Designing a minibinder against a CGNR zinc finger protein

The surface covered by this binder belongs to a zinc finger CGNR domain-containing protein from Actinomycetes. It combines loops near the target's N-terminus, a helix a little further along the chain, and a loop and helix near the C-terminus, presenting a mixture of nonpolar, acidic and basic side chains.

Target sequence: MVAVEFPILGTEPLSVEFANTLYGLGDPVDYLRVPEWIDLWFAETGHRANGAMGEDGERIRALRDAVHAVLSAAVEARPAESGAVQCLNEFAAAAPTVLRLDWAAGAPVSRWMDTVRGPDAVLGRIATCCIELLTGPRAERLRRCPGPGCSMFFVKNHPRRRWCDPSCGHRDRQARYYRRRLARGASR

The binder has 66 residues, arranged as two helices joined by a loop.

Starting sequence: SRRSRRRRRIIRELIFRLAEQLLKLIKEYIASKASDGDDFDDFEEELFREKFRKIIERIRRLIKEL

The two are predicted to dock like this:
Amino acid sequence: MVAVEFPILGTEPLSVEFANTLYGLGDPVDYLRVPEWIDLWFAETGHRANGAMGEDGERIRALRDAVHAVLSAAVEARPAESGAVQCLNEFAAAAPTVLRLDWAAGAPVSRWMDTVRGPDAVLGRIATCCIELLTGPRAERLRRCPGPGCSMFFVKNHPRRRWCDPSCGHRDRQARYYRRRLARGASR
Amino acid sequence: SRRSRRRRRIIRELIFRLAEQLLKLIKEYIASKASDGDDFDDFEEELFREKFRKIIERIRRLIKEL
């Protein structure tokens, strides 16, 4: 199975978008399979490291699989595998962030700053994003898309949002329409 | 430099892919509006519009990096 469109980024938390680089059920498409696709994905996020990210593909996919596993455990309300949790913690620990105070326009703001540079900073930020998602108020709104054939995670930011993407909503409504037609013909 | 040319090639490829995704999303919006009837309300309309805005903003950001 090939030719799944590159996901539009910036609509979900970074760790959720990272997990969604493995798309589909059964025979999934892996957007991080080849170095050029990895470089394209990280360029899209705006999180660039010195050097090419794609050269580190095995390590990047290992973190993605760990993030995917803990998000799966969360949506299924079960404990995550200890190896996946350990993987997240190791990547986060390799690139700690520090809190900085900025005071612009008469108001104080805080921002997290990386303590290291390069690929480790990017991957550590993804791991930290995942930990913050799972332990914060958005965890209860984490969902797996119910659309036919879809496996993407999303954060349900609105009570009426049911799918990861409007196109999944369209496909699901088409399938429901045909089922309703059959049910009407079979009523008591 | 070779690295700079590769980076610009990646950015142009991203812009091209986002434009194709925008076109596909517009087609799906039109199809949903035509076929979903009363199930396509103001909430569904806003979901598509938000996605349009995000894709367009990402294209704008990428163009600035060229």
């Amino acid at each position: 199975m090939v030719a799944v469109e590159f996901p539009i980024l910036g609509t979900e938390p970074l760790s959720v978008e990272f997990a969604n680089t493995l798309y589909g059920l059964g025979d999934p498409v892996d957007y991080l399979r080849v170095p050029e696709w990895i470089d394209l994905w990280f360029a899209e996020t705006g999180h660039r490291a010195n050097g090419a990210m794609g050269e580190d593909g095995e390590r990047i996919r290992a973190l993605r699989d760990a993030v995917h596993a803990v998000l799966s455990a969360a949506v299924e309300a079960r404990p995550a595998e200890s190896g996946a949790v350990q993987c997240l913690n190791e990547f986060a620990a390799a690139a700690p962030t520090v809190l900085r105070l900025d005071w612009a326009a008469g108001a104080p703001v805080s921002r997290w700053m990386d303590t290291v540079r390069g690929p480790d900073a990017v991957l550590g930020r993804i791991a930290t994003c995942c930990i913050e998602l799972l332990t914060g108020p958005r965890a209860e709104r984490l969902r797996r898309c119910p659309g036919p054939g879809c496996s993407m995670f999303f954060v349900k930011n609105h009570p009426r949002r049911r799918w990861c993407d409007p196109s999944c909503g369209h496909r699901d409504r088409q399938a429901r329409y045909y089922r309703r037609r059959l049910a009407r013909g079979a009523s008591r | 430099s070779r690295r700079s040319r590769r980076r610009r090639r990646i950015i142009r490829e991203l812009i091209f892919r986002l434009a194709e995704q925008l076109l596909k999303l517009i087609k799906e919006y039109i199809a949903s509006k035509a076929s979903d009837g009363d199930d396509f309300d103001d909430f569904e309309e806003e979901l598509f519009r938000e996605k349009f805005r995000k894709i367009i903003e990402r294209i704008r950001r990428l163009i600035k990096e060229l």

Every structure and effect on binding described here is computed, and none is measured. Each candidate carries one or two mutations and is compared with the template, meaning the best design so far. The starting design, for which the prediction finds no reliable binding arrangement, is the first template.

1. Versus the template, R7W is predicted to bind better. With tryptophan at this position in its first helix, the binder settles onto the target, although Trp7 itself only grazes the target's Arg48. Exchanging a positive charge for a broad aromatic ring may suit that neighborhood, but so light a contact does not explain the gain. R7W is carried forward.

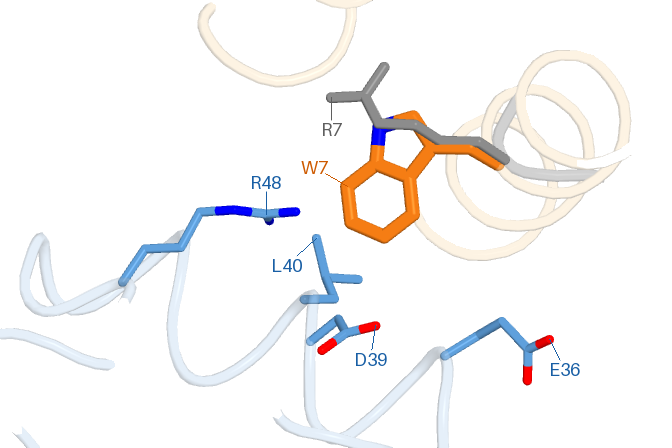
R7W near target Glu36, Asp39, Leu40 and Arg48, with the old binder laid onto the new pose, the old side chain in gray, the new one in orange and target residues in blue. These views use one predicted model apiece and draw its polar contacts as dashes; only those that persist from model to model count as bonds in the text.

2. There is reason to expect that K24R makes binding neither stronger nor weaker. Both lysine and arginine form a salt bridge from the first helix to the target's Glu5, so they appear interchangeable here. The unfavorable closeness to target Arg171 disappears, but so do the contacts of binder Gln21 and Lys51 with target Ile8. The template keeps Lys24.

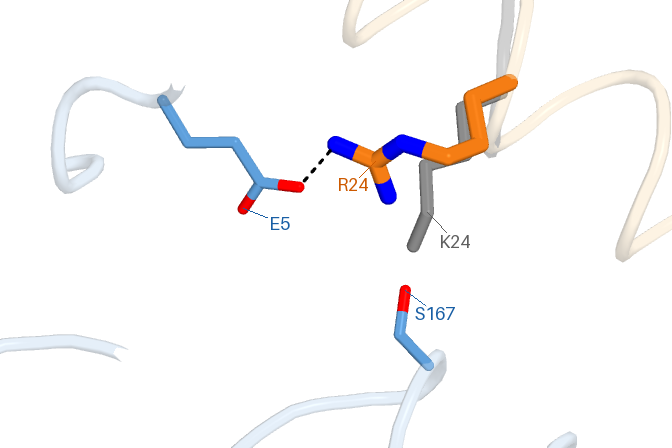
K24R beside target Glu5 and Ser167.

3. For F40W, the computed call is strongly unfavorable. Phe40, in the binder's loop, rests against the target's Arg173, and with tryptophan the complex can no longer be modelled reliably. Either ring can in principle stack on an arginine, so the extra bulk may be the difficulty. Phe40 stays.

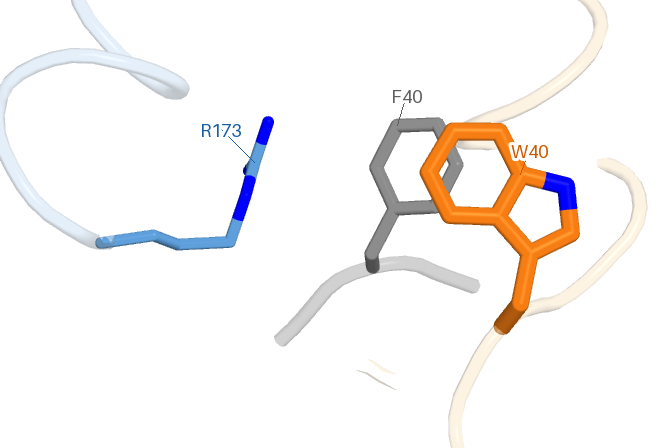
F40W near target Arg173, with the variant laid onto the earlier design's pose.

4. Owing to E44N, the predicted complex weakens sharply. The binder's Glu44, in the second helix, forms a salt bridge with the target's Arg173. Asparagine is shorter and uncharged, and no dependable arrangement remains, which suggests that the bridge helps anchor the binder. The mutation is dropped.

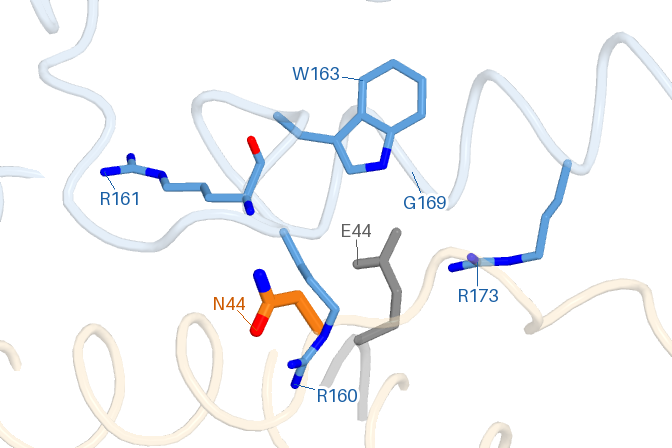
E44N among target Arg160, Arg161, Trp163, Gly169 and Arg173.

5. The expected effect of E44Q on affinity is detrimental. Glutamine retains the length of glutamate but only brushes the target's Arg173. Binder Asp36 takes up a salt bridge with that arginine, while binder Ser32 and Phe40 lose their hold on it. Since both neutral replacements do worse, the negative charge probably matters, and the milder loss with glutamine suggests that reach does too. The template keeps Glu44.

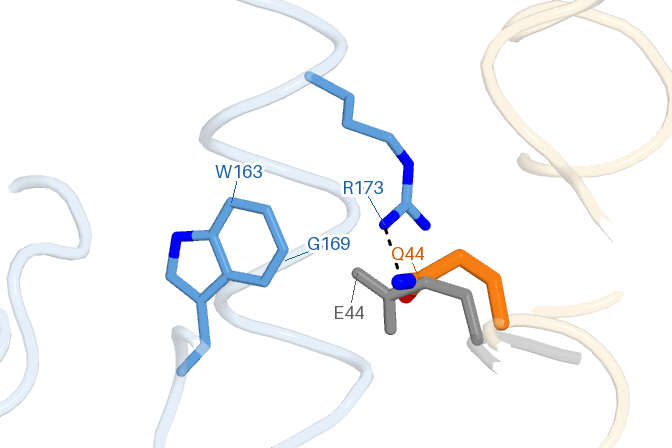
E44Q beside target Trp163, Gly169 and Arg173.

6. Compared with the template, E65L binds better in the prediction. Glu65, near the end of the binder's second helix, has no lasting contact with the target, whereas leucine lightly meets target Leu40. Binder Ile10 also gains contact with target Trp37, and binder Gln21 moves from target Ile8 to Glu5. A nonpolar, helix-favoring residue plausibly suits this edge, though its direct contribution looks small. E65L joins the template.

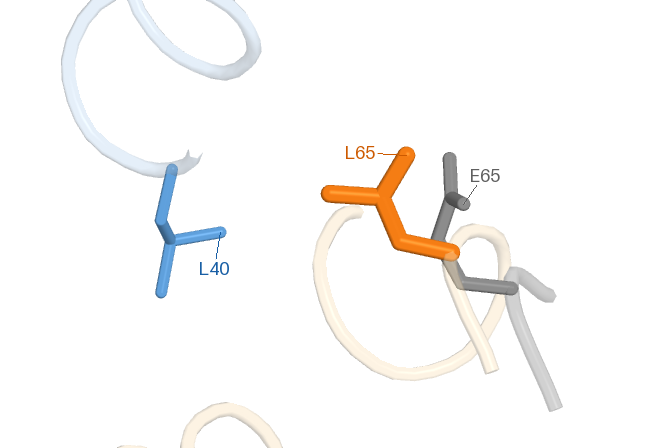
E65L near target Leu40.

7. We can expect E57R to make binding weaker. Neither side chain at this second-helix position engages the target consistently, yet binder Trp7, Arg17 and Leu62 lose contact with target Asp39, Phe6 and Glu44, respectively. The local contacts offer no explanation, although reversing a charge could disturb the binder's own helices. Glu57 stays.

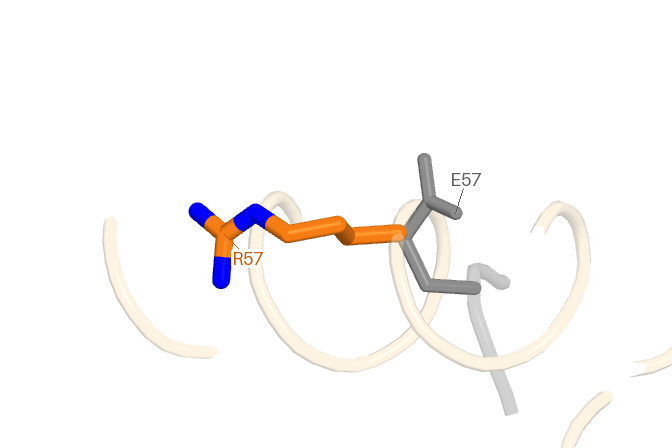
E57R, with no target residue close enough to be drawn.

8. Evaluated together, W7F and E28P receive a strongly unfavorable prediction. In the template, binder Trp7 lies against target Asp39 and Leu40. Binder Glu28 hydrogen-bonds to target Ser167 and touches His170, despite sitting near the similarly charged Glu5. The candidate has no reliable placement at all. Phenylalanine offers less surface, and proline both removes a hydrogen-bonding side chain and tends to break helices, so either could be responsible. Neither is kept.

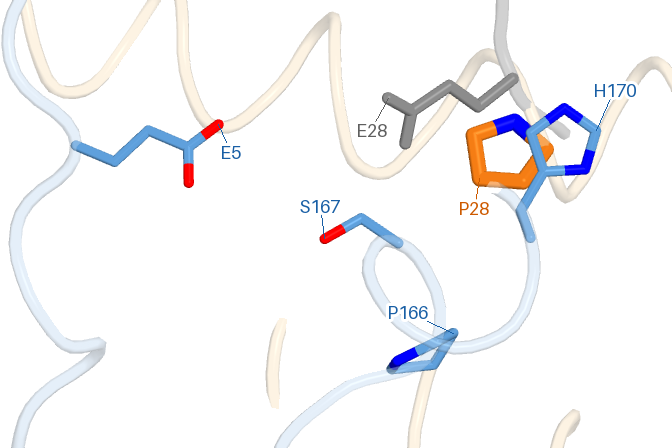
E28P near target Glu5, Pro166, Ser167 and His170.

9. With L14Q, the modelled complex strengthens. Leu14, in the binder's first helix, nestles against target Phe6, Trp37 and Leu40. Glutamine still touches Leu40, but it also meets Val4 and hydrogen-bonds to the Val4 backbone and to the target's Glu44. The binder repositions, with Ile10 moving from target Trp37 to Val2 and Leu40, and Arg17 from target Phe6 to Ala3. A site that looks nonpolar can thus hold polar partners, and satisfying them probably accounts for the gain. L14Q is carried forward.

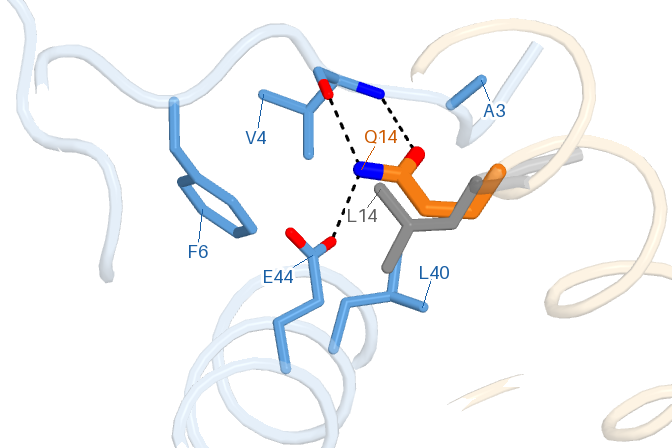
L14Q among target Ala3, Val4, Phe6, Leu40 and Glu44, with the old binder laid onto the new pose.

10. The predicted effect of R6S with Q14Y on affinity is severely detrimental. Binder Ser6 cannot maintain the salt bridge that Arg6 makes to target Glu36. Binder Tyr14 lies against target Phe6, Trp37, Leu40 and Glu44, much like the earlier leucine, and lacks the hydrogen bonds of glutamine. The binder moves again, and Ile10 and Arg17 give up their recent gains. Both mutations remove polar interactions, so the loss cannot be assigned to one. The template is unchanged.

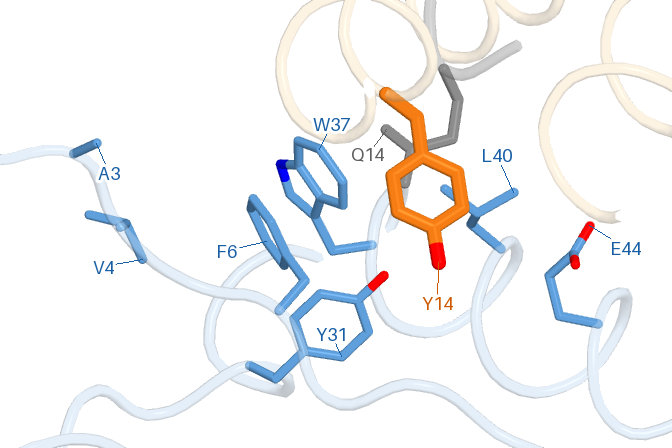
Q14Y among target Val4, Phe6, Trp37, Leu40 and Glu44.

11. Versus the template, Q21R with R61H is predicted to bind worse. In the first helix, Arg21 improves on the simple contact of Gln21 with target Glu5, adding a salt bridge to it, a hydrogen bond to the Phe6 backbone and contact with Ile8. In the second helix, His61 merely touches target Glu44, whereas Arg61 hydrogen-bonds to its backbone and extends over Thr45 and Gly46. The lost reach may outweigh the new bonds, but the mutations are not tested separately. Both are dropped.

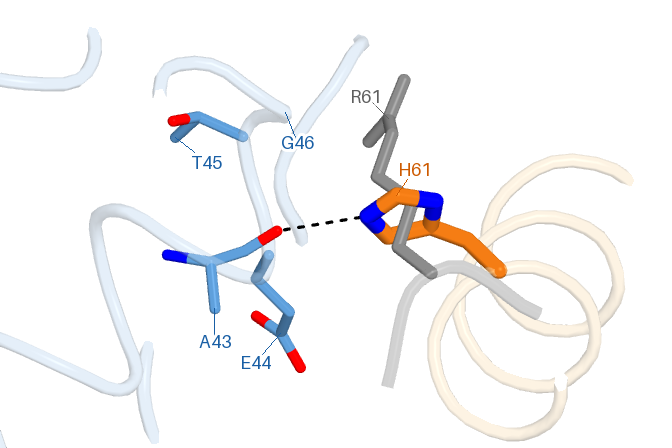
R61H beside target Ala43, Glu44, Thr45 and Gly46.

12. There is reason to expect that L65G weakens binding. In the current template, binder Leu65 leans on target Arg48. Glycine has no side chain to do so, and it may also loosen the end of the helix. Elsewhere, binder Arg17 leaves target Ala3, while binder Lys51 reaches target Ile8. Leu65 stays, having now fared better than both glutamate and glycine.

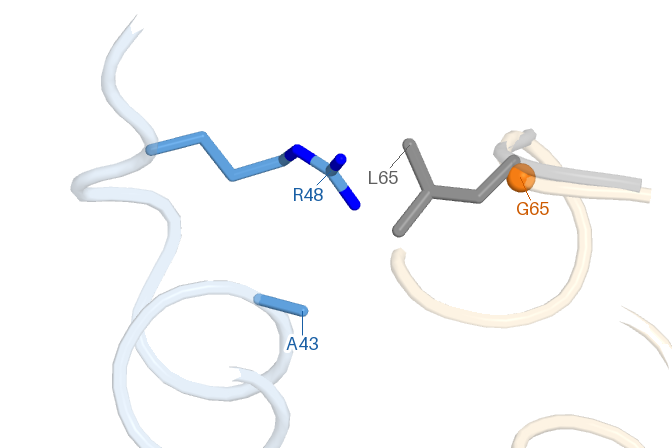
L65G near target Ala43 and Arg48.

13. For L18Y with D41R, the computed verdict is strongly unfavorable. Tyr18, in the first helix, preserves the contact of leucine with target Glu44 and adds a hydrogen bond. In the binder's loop, however, the salt bridge from Asp41 to target Arg160 gives way to two neighboring positive charges. Binder Arg6 and Ile10 also stop resting against target Glu36. Repulsion is a likely contributor, though the larger tyrosine may share the blame. Neither mutation is kept.

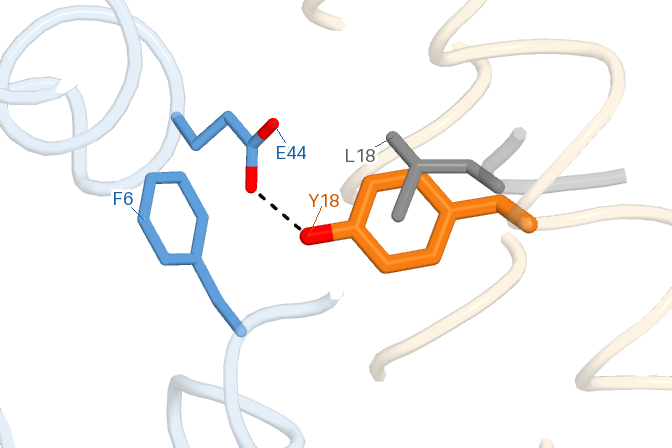
L18Y beside target Phe6 and Glu44.

14. Owing to Q14L with K51D, the predicted complex weakens drastically. No trustworthy arrangement survives. Leucine cannot make the hydrogen bonds of Gln14, and aspartate puts a negative charge where binder Lys51 forms a salt bridge with target Asp165. Earlier templates dock with Leu14, which casts suspicion on the charge reversal, although the pair does not isolate it. The template is unchanged.

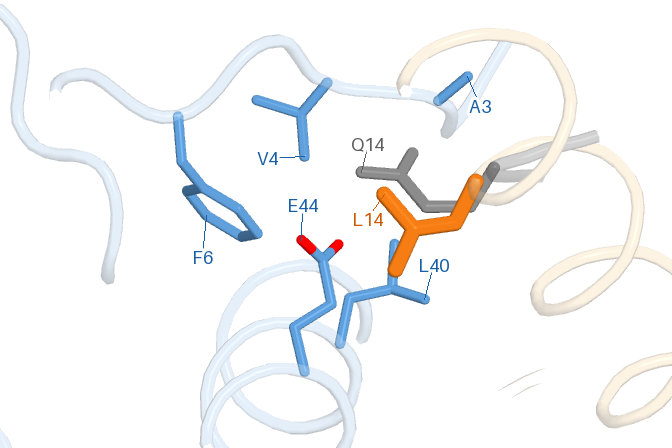
Q14L among target Ala3, Val4, Phe6, Leu40 and Glu44, with the variant laid onto the earlier design's pose.

15. The expected effect of K51H with K54A on affinity is beneficial. Both positions lie in the binder's second helix. His51 gives up the salt bridge to target Asp165 and fits against Ile8, Thr11 and Pro166. Ala54 loses the hydrogen bond from lysine to the backbone of target Gly10 but remains in contact with that residue, and binder Glu28 gains a hydrogen bond to target Ser167. Compact side chains may fit these loops better than long, flexible lysines, though neither mutation can be credited alone. Both are carried forward.

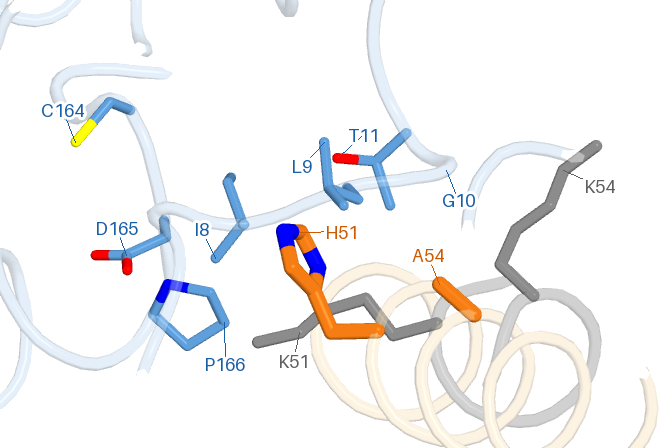
K51H and K54A beside target Ile8, Gly10, Thr11, Asp165 and Pro166.

This last template is the best design overall. It carries R7W, L14Q, K51H, K54A and E65L, has a confidently modelled interface, and is predicted to bind far better than the starting design.

Final sequence: SRRSRRWRRIIREQIFRLAEQLLKLIKEYIASKASDGDDFDDFEEELFREHFRAIIERIRRLIKLL

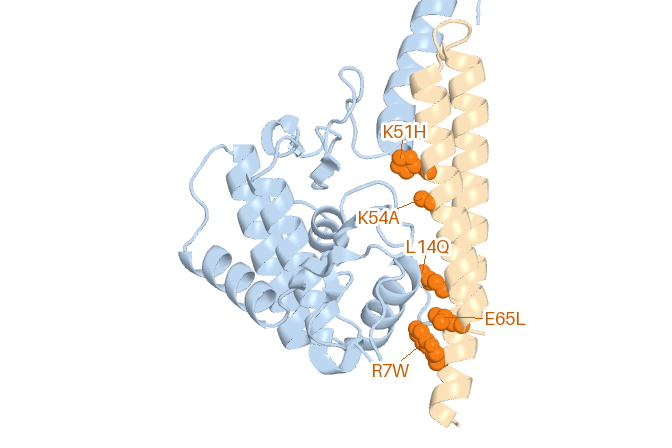
The whole final complex, with the target in pale blue, the binder in pale orange and the side chains that differ from the start as orange spheres.

The predictions favor a binder that meets the target's basic patch with acids: glutamate at binder position 44 for Arg173 and, less certainly, aspartate at 41 for Arg160. Around the target's helix near Leu40, they favor tryptophan at binder position 7, leucine at 65, and glutamine at 14 to hydrogen-bond with the Val4 backbone and target Glu44. Paired mutations give more tentative support to arginines at binder positions 6 and 61, facing target Glu36 and the Glu44 backbone, and to histidine at 51 with alanine at 54 against the loops bearing Ile8, Gly10 and Pro166. At position 24, either lysine or arginine serves.

The predictions disfavor neutralizing binder Glu44, enlarging Phe40 to tryptophan, putting glycine at 65 and reversing the charge at 57, even though that position makes no lasting contact. Proline within the first helix and like charges facing target Arg160 or Asp165 are also best avoided, with the caution that each appears only alongside another mutation.